# Reshaping a nanobody against a VapC family ribonuclease

A methionine sits in a loop at the heart of this site, with a helix bearing glutamate, leucine and lysine side chains nearby. The target is a VapC toxin family PIN domain ribonuclease from Cytophagales, and the binder is a nanobody. All structures and binding effects here came from computation rather than experiment.

Target sequence: MAKPINFLLDSNIWLERLLEQEKSEEVGQLLATVPAHQLGISDFSLHSIGVILFKLKRAELFNRFITDLFSEGNVMLYRLSVNEHVTMLDVSSRYNLDFDDSYQYQLTKRNGLEFVTFDSDFNRTDLMPLSPLTALELFRKL

Starting nanobody: QVQLQESGGGLVQAGGSLRLSCAASGNTFDLALIGWYRQAPGKEREFVAAIVVSGVTEYADSVKGRFTISRDNAKNTVYLQMNSLKPEDTAVYYCASRRGRYWGQGTQVTVSS

Predicted starting complex, target first:
């Protein structure tokens, strides 16, 4: 039976792997160990990654990313409904978050997810954000 | 049902140390990750540190090198060793289960200059 834990990975986590940055291997371990249907990406993160990769002249990498996540994998795509956007001001004001972080917060809370990020701004929130290594250890112990 | 009970708060001079305890009971799923938050007067709660049942830890940058989180799984107790305390560490300290689902009542830490 699948473990009842689902992760939302922030844009910076995906980019760390895609651009082979310093912590790419620890992200890779998380991605290789957690079943794809328990990994998630927001529509915001998907679009942000697309913008960045096109600016870097790496559109072929974005196409491969889409294929890996959705055609070959079963990664969950999360999005807020139109009505769910209404509460974003309250989240932004409460935690002093910009729009992008408030969107990730709302998705995380509304879907009962574990949030994985390198962004310390989420320390101001009640999400208890995780690094990829800590997320992996949590997954393995459940 | 998860229950979390903090203890060990008090008054301490700047540069001093305190050790907080969080006695936990409940199911393995919710207790697999326990963390400490703090809330200074007039501010929102902020993350301090967390520990997985395996012993893997996370720390907020503001406390790295000064605070150490640990756990004794036989006693279901999580500890926060707080060294080199500063007046800005003054807050109510809360322990919490994963995703901030369950919270203790809090323990006051006051660091005098």
């Amino acid at each position: 039976m699948a473990k009842p834990i689902n992760f939302l990975l922030d844009s910076n986590i995906w980019l760390e792997r895609l651009l082979e940055q310093e912590k790419s291997e620890e992200v890779g371990q998380l991605l290789a160990t957690v079943p794809a249907h328990q990994l998630g990406i927001s529509d915001f993160s998907l679009h942000s990654i697309g913008v960045i990769l096109f600016k870097l002249k790496r559109a072929e990498l974005f196409n491969r990313f889409i294929t890996d996540l959705f055609s070959e994998g079963n990664v969950m795509l999360y999005r807020l409904s139109v009505n769910e956007h209404v509460t974003m001001l309250d989240v932004s004001s409460r935690y002093n978050l910009d729009f992008d972080d408030s969107y990730q917060y709302q998705l995380t809370k509304r879907n009962g997810l574990e949030f994985v990020t390198f962004d310390s701004d989420f320390n101001r929130t009640d999400l208890m954000p995780l690094s990829p290594l800590t997320a992996l250890e949590l997954f393995r112990k459940l | 049902q998860v229950q979390l009970q903090e203890s060990g708060g008090g008054l301490v001079q700047a540069g001093g140390s305190l050790r907080l305890s969080c006695a936990a009971s409940g199911n393995t799923f919710d207790l697999a990750l326990i963390g400490w938050y703090r809330q200074a007067p007039g501010k929102e709660r902020e993350f301090v540190a967390a520990i997985v049942v395996s012993g893997v830890t996370e720390y907020a940058d503001s406390v790295k090198g000064r605070f150490t989180i640990s756990r004794d799984n036989a006693k279901n107790t999580v500890y926060l060793q707080m060294n080199s305390l500063k007046p800005e560490d003054t807050a109510v300290y809360y322990c919490a289960s994963r995703r901030g689902r369950y919270w203790g009542q809090g323990t006051q830490v006051t660091v005098s200059s």

Residues are numbered sequentially along each chain, not by an antibody scheme. Every mutation was made in the binder, and each design was compared with the parent sequence, the best one up to that point.

## p.Ala32Gly/p.Ser54Gln/p.Thr57Ser

This variant looked like a far worse binder than the parent sequence in the prediction. Binder Ala32 had rested on target Leu142, and Thr57 had grazed target Thr134. Binder Ser54 had hydrogen-bonded to target Glu137 and leaned on Lys141. Glutamine may have been too long for that bond, but no reliable pose emerged to check this.

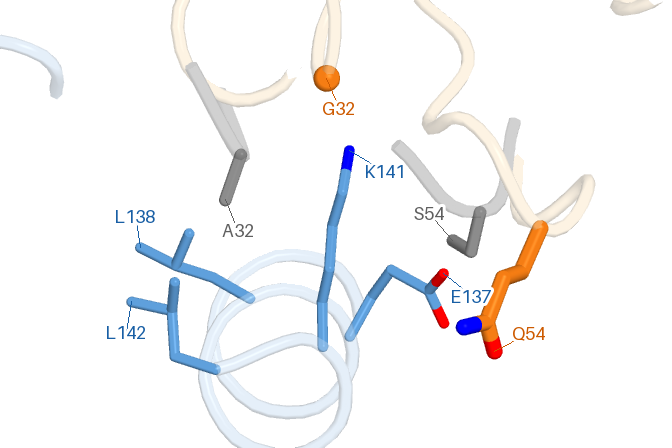
Mutations p.Ala32Gly/p.Ser54Gln near target Glu137, Lys141 and Leu142, with old side chains gray, new ones orange and target residues blue. Throughout, dashed lines are the polar contacts of just the one model drawn; the text goes by what most predictions agree on, which may be fewer bonds.

## p.Ala50Met/p.Ser97Asn/p.Arg98Met

These mutations made the modelled binder much less sticky. Binder Met50 still lay against target Met128, and Asn97, like the serine, only brushed it. Binder Met98 touched target Glu114 and Leu138 but could not reproduce the arginine's salt bridge to Glu114. Although neighbouring Arg99 took over that bridge, binder Ser54 lost its bond to target Glu137.

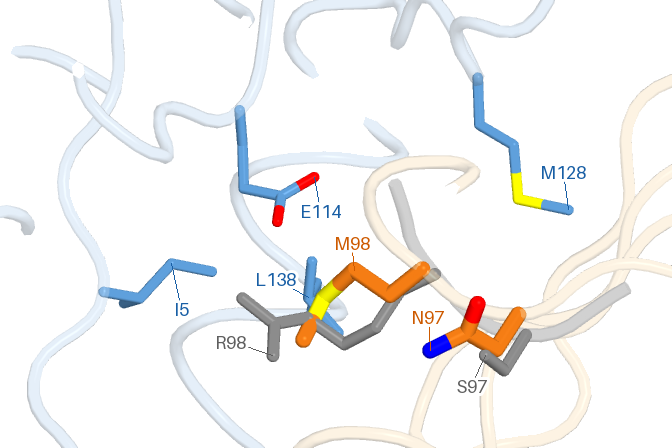
Mutations p.Ser97Asn/p.Arg98Met with target Glu114, Met128 and Leu138.

## p.Thr28Ile/p.Phe29Gly/p.Val52Ser

Binding was expected to fall sharply with this variant, which could not be placed with confidence. Binder Phe29 had covered target Leu142, which Thr28 scarcely reached, and Val52 had sat against target Glu137. Glycine and serine plausibly stripped away useful nonpolar surface.

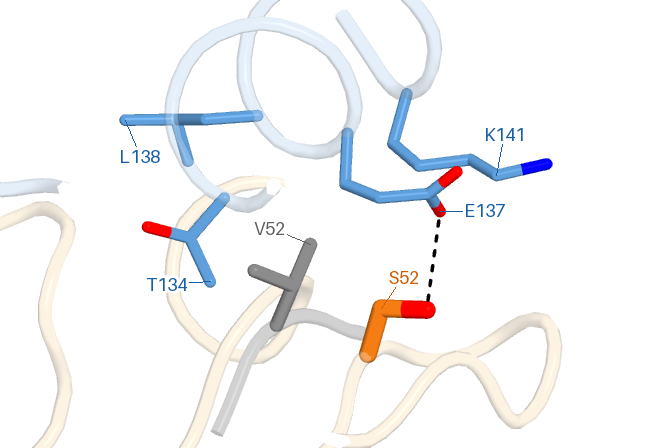
Mutation p.Val52Ser beside target Thr134, Glu137, Leu138 and Lys141.

## p.Phe29Asp/p.Gly100Asn

The calculation suggested better binding, and this design became the parent sequence. Binder Asp29 stayed against target Leu142, so that contact did not require an aromatic ring. In CDR3, Gly100 had only skimmed target Asp126, whereas Asn100 hydrogen-bonded to its backbone. Binder framework residues Tyr37, Glu44 and Glu46 also gained contacts with target Leu127, Tyr95 and Arg124, respectively. The new bond is an attractive explanation, but neither mutation was tested alone.

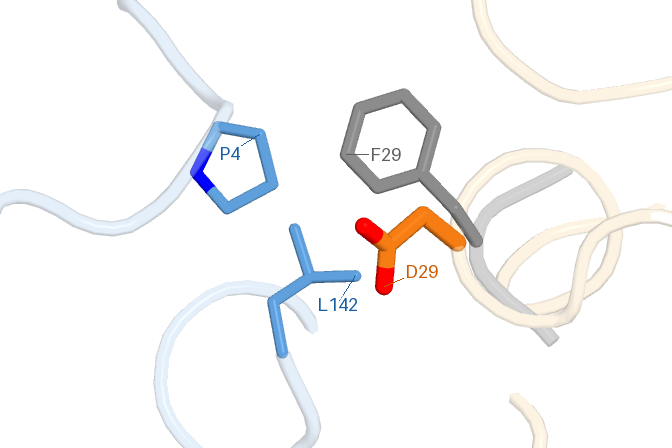
Mutation p.Phe29Asp beside target Pro4 and Leu142.

## p.Arg99Leu/p.Asn100Thr

Next to the parent sequence, this variant was predicted to bind far worse. Binder Arg99 had lain against target Gly112, and Asn100 had bonded to the target's Asp126 backbone. Threonine's shorter reach may have broken that bond, though the pose was too uncertain to tell.

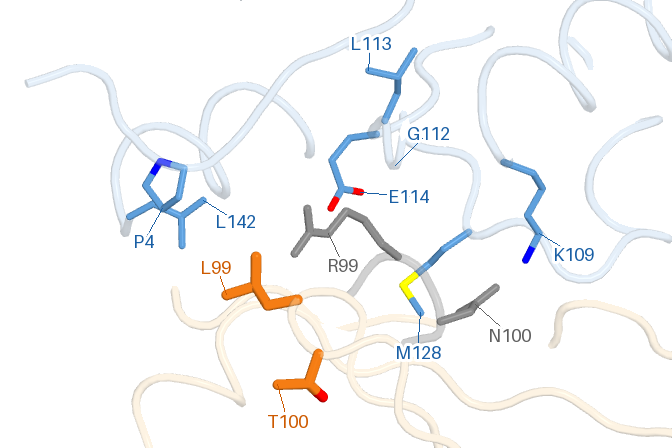
Mutations p.Arg99Leu/p.Asn100Thr, laid onto the parent's pose, near target Lys109, Gly112 and Glu114.

## p.Ser97Pro/p.Arg98Leu/p.Arg99Asn

In the model, this looked like a much poorer binder, with no dependable pose. Binder Arg98 had formed a salt bridge with target Glu114, bonded to the Pro4 backbone and touched Leu138. Leucine could supply neither polar interaction. Replacing binder Arg99 also disturbed the partner of target Gly112, while proline at the lightly engaged position 97 may have bent CDR3.

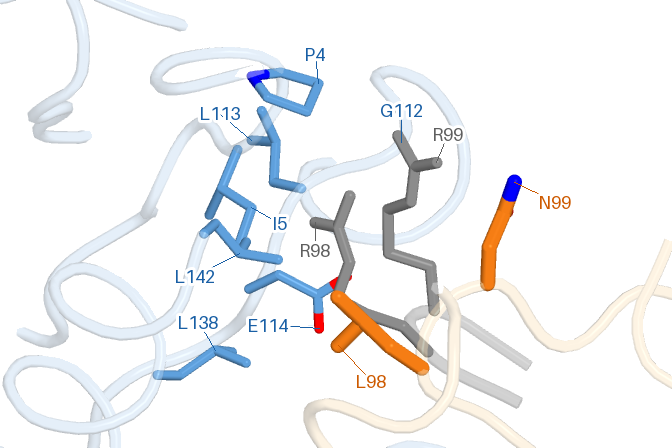
Mutations p.Arg98Leu/p.Arg99Asn with target Pro4, Gly112, Glu114 and Leu138.

## p.Val53Leu/p.Glu58Arg

This pair left the binder less sticky in the prediction. Binder Leu53 kept the valine's contact with target Lys141. Binder Glu58 had hydrogen-bonded to the target's Ser131 backbone and to the Ser131 and Thr134 hydroxyls. Arg58 bonded instead to target Asn123 and the Pro129 backbone, apparently a poor trade. A carboxylate can accept hydrogen bonds from such a cluster of donors, which arginine cannot.

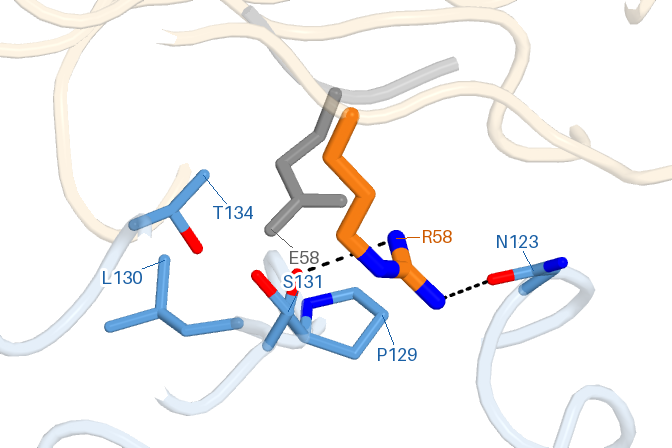
Mutation p.Glu58Arg among target Asn123, Pro129, Ser131 and Thr134.

## p.Thr28Glu/p.Ala50Gly/p.Val53Thr

With these mutations, binding was expected to increase, and all were carried forward. Binder position 28 had no stable target contact before or after. Binder Gly50 and Thr53 only brushed target Met128 and Lys141, respectively, where their predecessors had packed. Binder Leu33 and Tyr37 lost contacts too, so the contacts did not explain the gain.

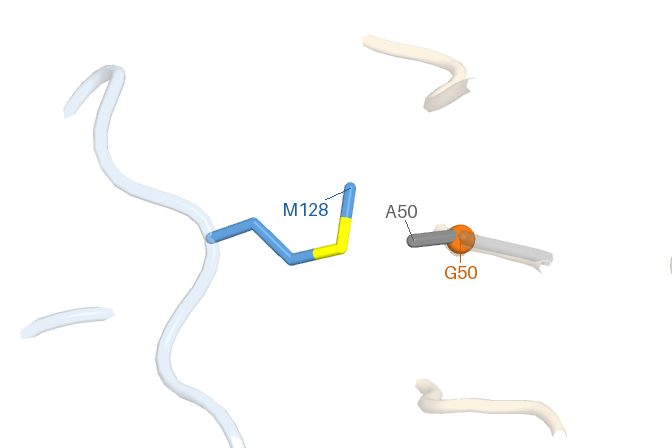
Mutation p.Ala50Gly beside target Met128.

## p.Leu33Tyr/p.Ser54Ile/p.Val56Ile

The modelling pointed to far poorer binding. Binder Leu33 had rested on target Met128 and Leu138, Ser54 on Lys141, and Val56 on Thr134 and Glu137. The variant docked elsewhere, with Tyr33 against target Glu72, Ile54 near Trp14 and Phe65, and Ile56 near Leu39 and Leu69. The bulkier side chains may have fitted the original site badly, and their new hydrophobic contacts did not compensate.

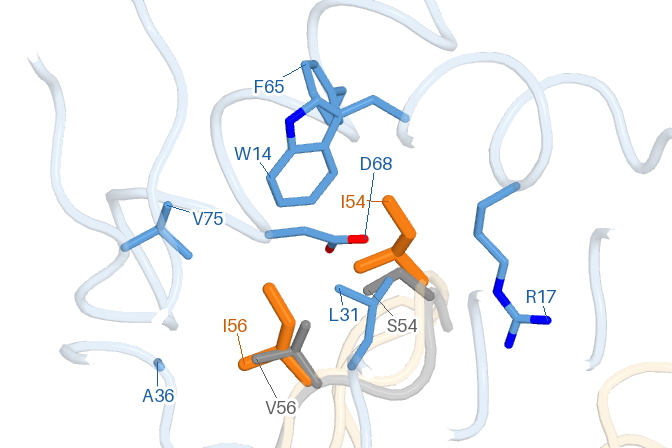
Mutations p.Ser54Ile/p.Val56Ile, with the parent superposed on the variant, near target Trp14, Arg17, Phe65 and Asp68.

## p.Tyr59Trp/p.Asn100Asp

Against the parent sequence, this variant had much weaker predicted binding. Binder Trp59, like the tyrosine, hardly reached target Asn123. Binder Asp100 lost the bond to the target's Asp126 backbone and merely grazed that residue and Lys109. Aspartate matches asparagine in size but lacks its hydrogen-bond donor, and would bring negative charge near another aspartate, so it was the likelier cause.

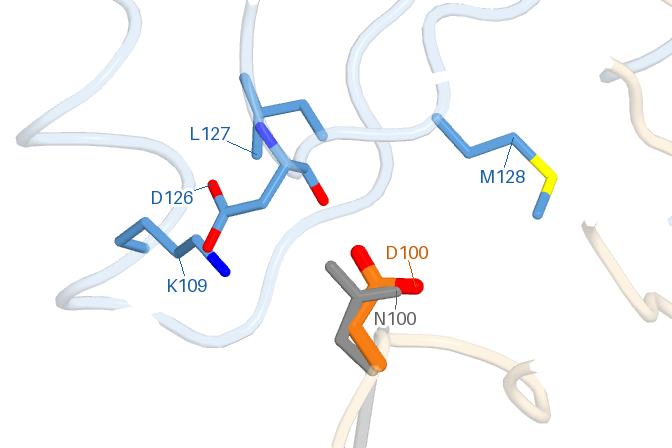
Mutation p.Asn100Asp near target Lys109, Asp126 and Met128.

## p.Ala32Phe/p.Leu33Val

This design looked far worse computationally and gave no trustworthy pose. Binder Ala32 had lightly touched target Leu138 and Leu142, while Leu33 had spanned Met128 and Leu138. Phenylalanine may have crowded the helix, and valine may have fallen short of this hydrophobic patch.

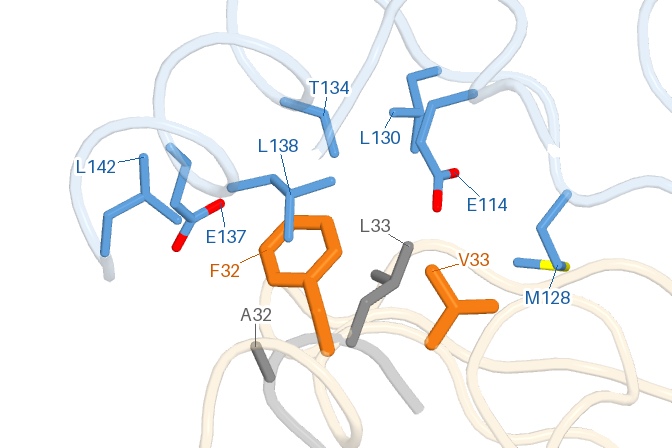
Mutations p.Ala32Phe/p.Leu33Val with target Met128, Leu138 and Leu142.

## p.Ala32Phe/p.Leu33Phe

These mutations also rendered the modelled binder much less sticky, without a settled pose. Offering target Met128 and Leu138 a larger side chain at binder position 33 brought no rescue. Because this design and the previous one shared Phe32, neither isolated the cost of losing Leu33.

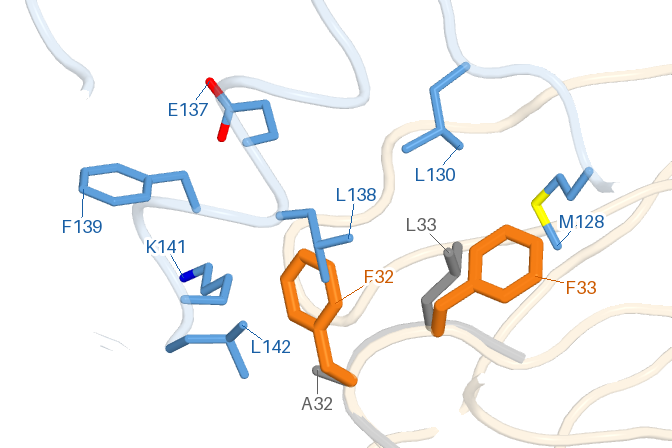
Mutations p.Ala32Phe/p.Leu33Phe, laid onto the parent's pose, near target Met128, Leu138 and Leu142.

## p.Glu58Phe/p.Asn100Arg

Binding was expected to drop steeply here, and the complex could not be modelled confidently. Binder Phe58 had no way to replace the glutamate's hydrogen bonds to target Ser131 and Thr134. Arg100 could donate a bond, but was perhaps too long to take the asparagine's place at the target's Asp126 backbone.

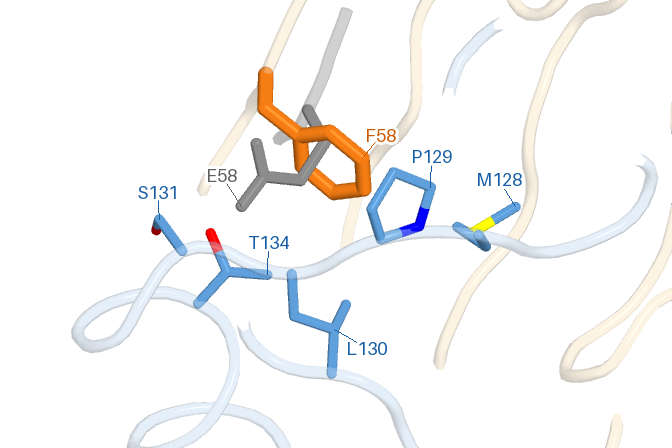
Mutation p.Glu58Phe beside target Leu130, Ser131 and Thr134.

## p.Gly35Tyr/p.Thr53Glu

The computed result was far poorer binding, with no convincing pose. Binder Gly35 had just reached target Met128, and a tyrosine may have found no room there. Binder Thr53 had brushed target Lys141. Glutamate might have paired with that lysine, but any benefit was invisible in this combination.

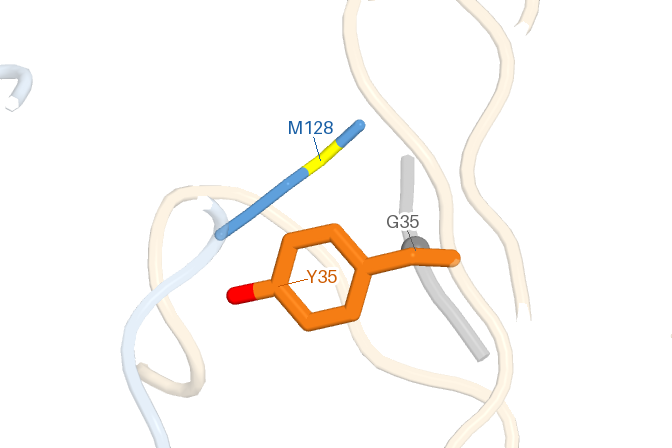
Mutation p.Gly35Tyr beside target Met128.

## p.Val56Ala

Next to the parent sequence, this variant was predicted to bind better, and it was kept. Binder Ala56 retained the valine's contacts with target Thr134 and Glu137, while nearby Ser54 regained its hydrogen bond to Glu137. As a lone mutation, it could take the credit. The smaller side chain probably let CDR2 settle against the helix.

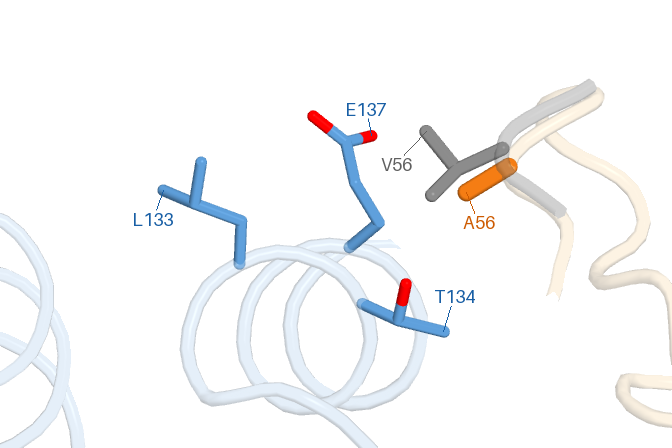
Mutation p.Val56Ala beside target Leu133, Thr134 and Glu137.

## p.Gly35Ser/p.Arg98Val

This variant looked like a far worse binder in the prediction. Binder Ser35, like the glycine, only skimmed target Met128. Val98 made no lasting target contact, giving up the arginine's interactions with target Glu114, Pro4 and Leu138. Binder Asp29, Asp61 and Arg99 lost contacts as well. Removing the arginine seemed the main cause, although Ser35 was not cleared.

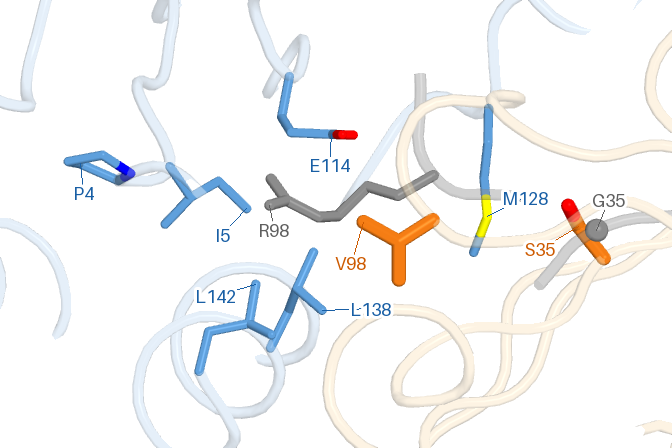
Mutations p.Gly35Ser/p.Arg98Val with target Pro4, Glu114, Met128 and Leu138.

## The resulting nanobody

The best design carried p.Thr28Glu/p.Phe29Asp/p.Ala50Gly/p.Val53Thr/p.Val56Ala/p.Gly100Asn. It was predicted to bind far better than the starting nanobody, with a confidently modelled interface.

Final sequence: QVQLQESGGGLVQAGGSLRLSCAASGNEDDLALIGWYRQAPGKEREFVAGIVTSGATEYADSVKGRFTISRDNAKNTVYLQMNSLKPEDTAVYYCASRRNRYWGQGTQVTVSS

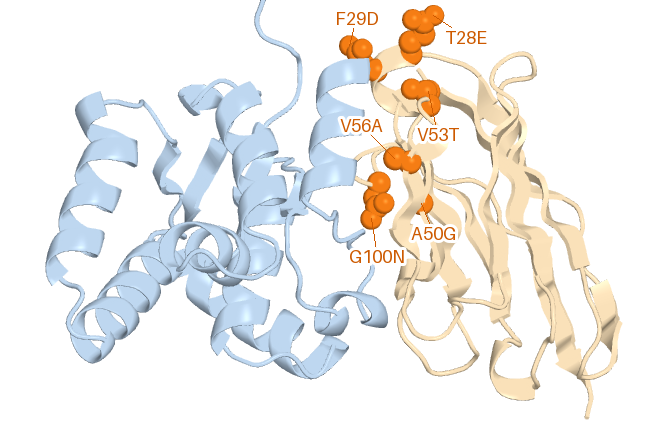
The final complex, with the target pale blue, the binder pale orange and side chains that differ from the start as orange spheres.

## What this target wants

The predictions favored three polar anchors on the binder: Arg98 for target Glu114 and the Pro4 backbone, Glu58 for target Ser131 and Thr134, and Asn100 for the target's Asp126 backbone. Every design that replaced one fared worse, though always alongside other mutations.

On the hydrophobic patch, they favored binder Leu33 across target Met128 and Leu138, with Val52 also on Leu138. Small side chains suited the surroundings: glycine at binder positions 35 and 50 near target Met128, and Ala32, Ser54 and Ala56 along the target helix. Alanine over valine at 56 was the only preference shown in isolation.

The binder's framework also carried the modelled interface, though it was not directly probed. Phe47 made backbone hydrogen bonds with target Asn123 and Thr125, Asp61 bonded to target Ser120, and Tyr37, Glu44 and Glu46 added packing.

The predictions argued against adding bulk near target Met128 or at binder positions 32, 54 and 56, and against trading the polar anchors for hydrophobic side chains. More contact surface did not reliably mean better predicted binding.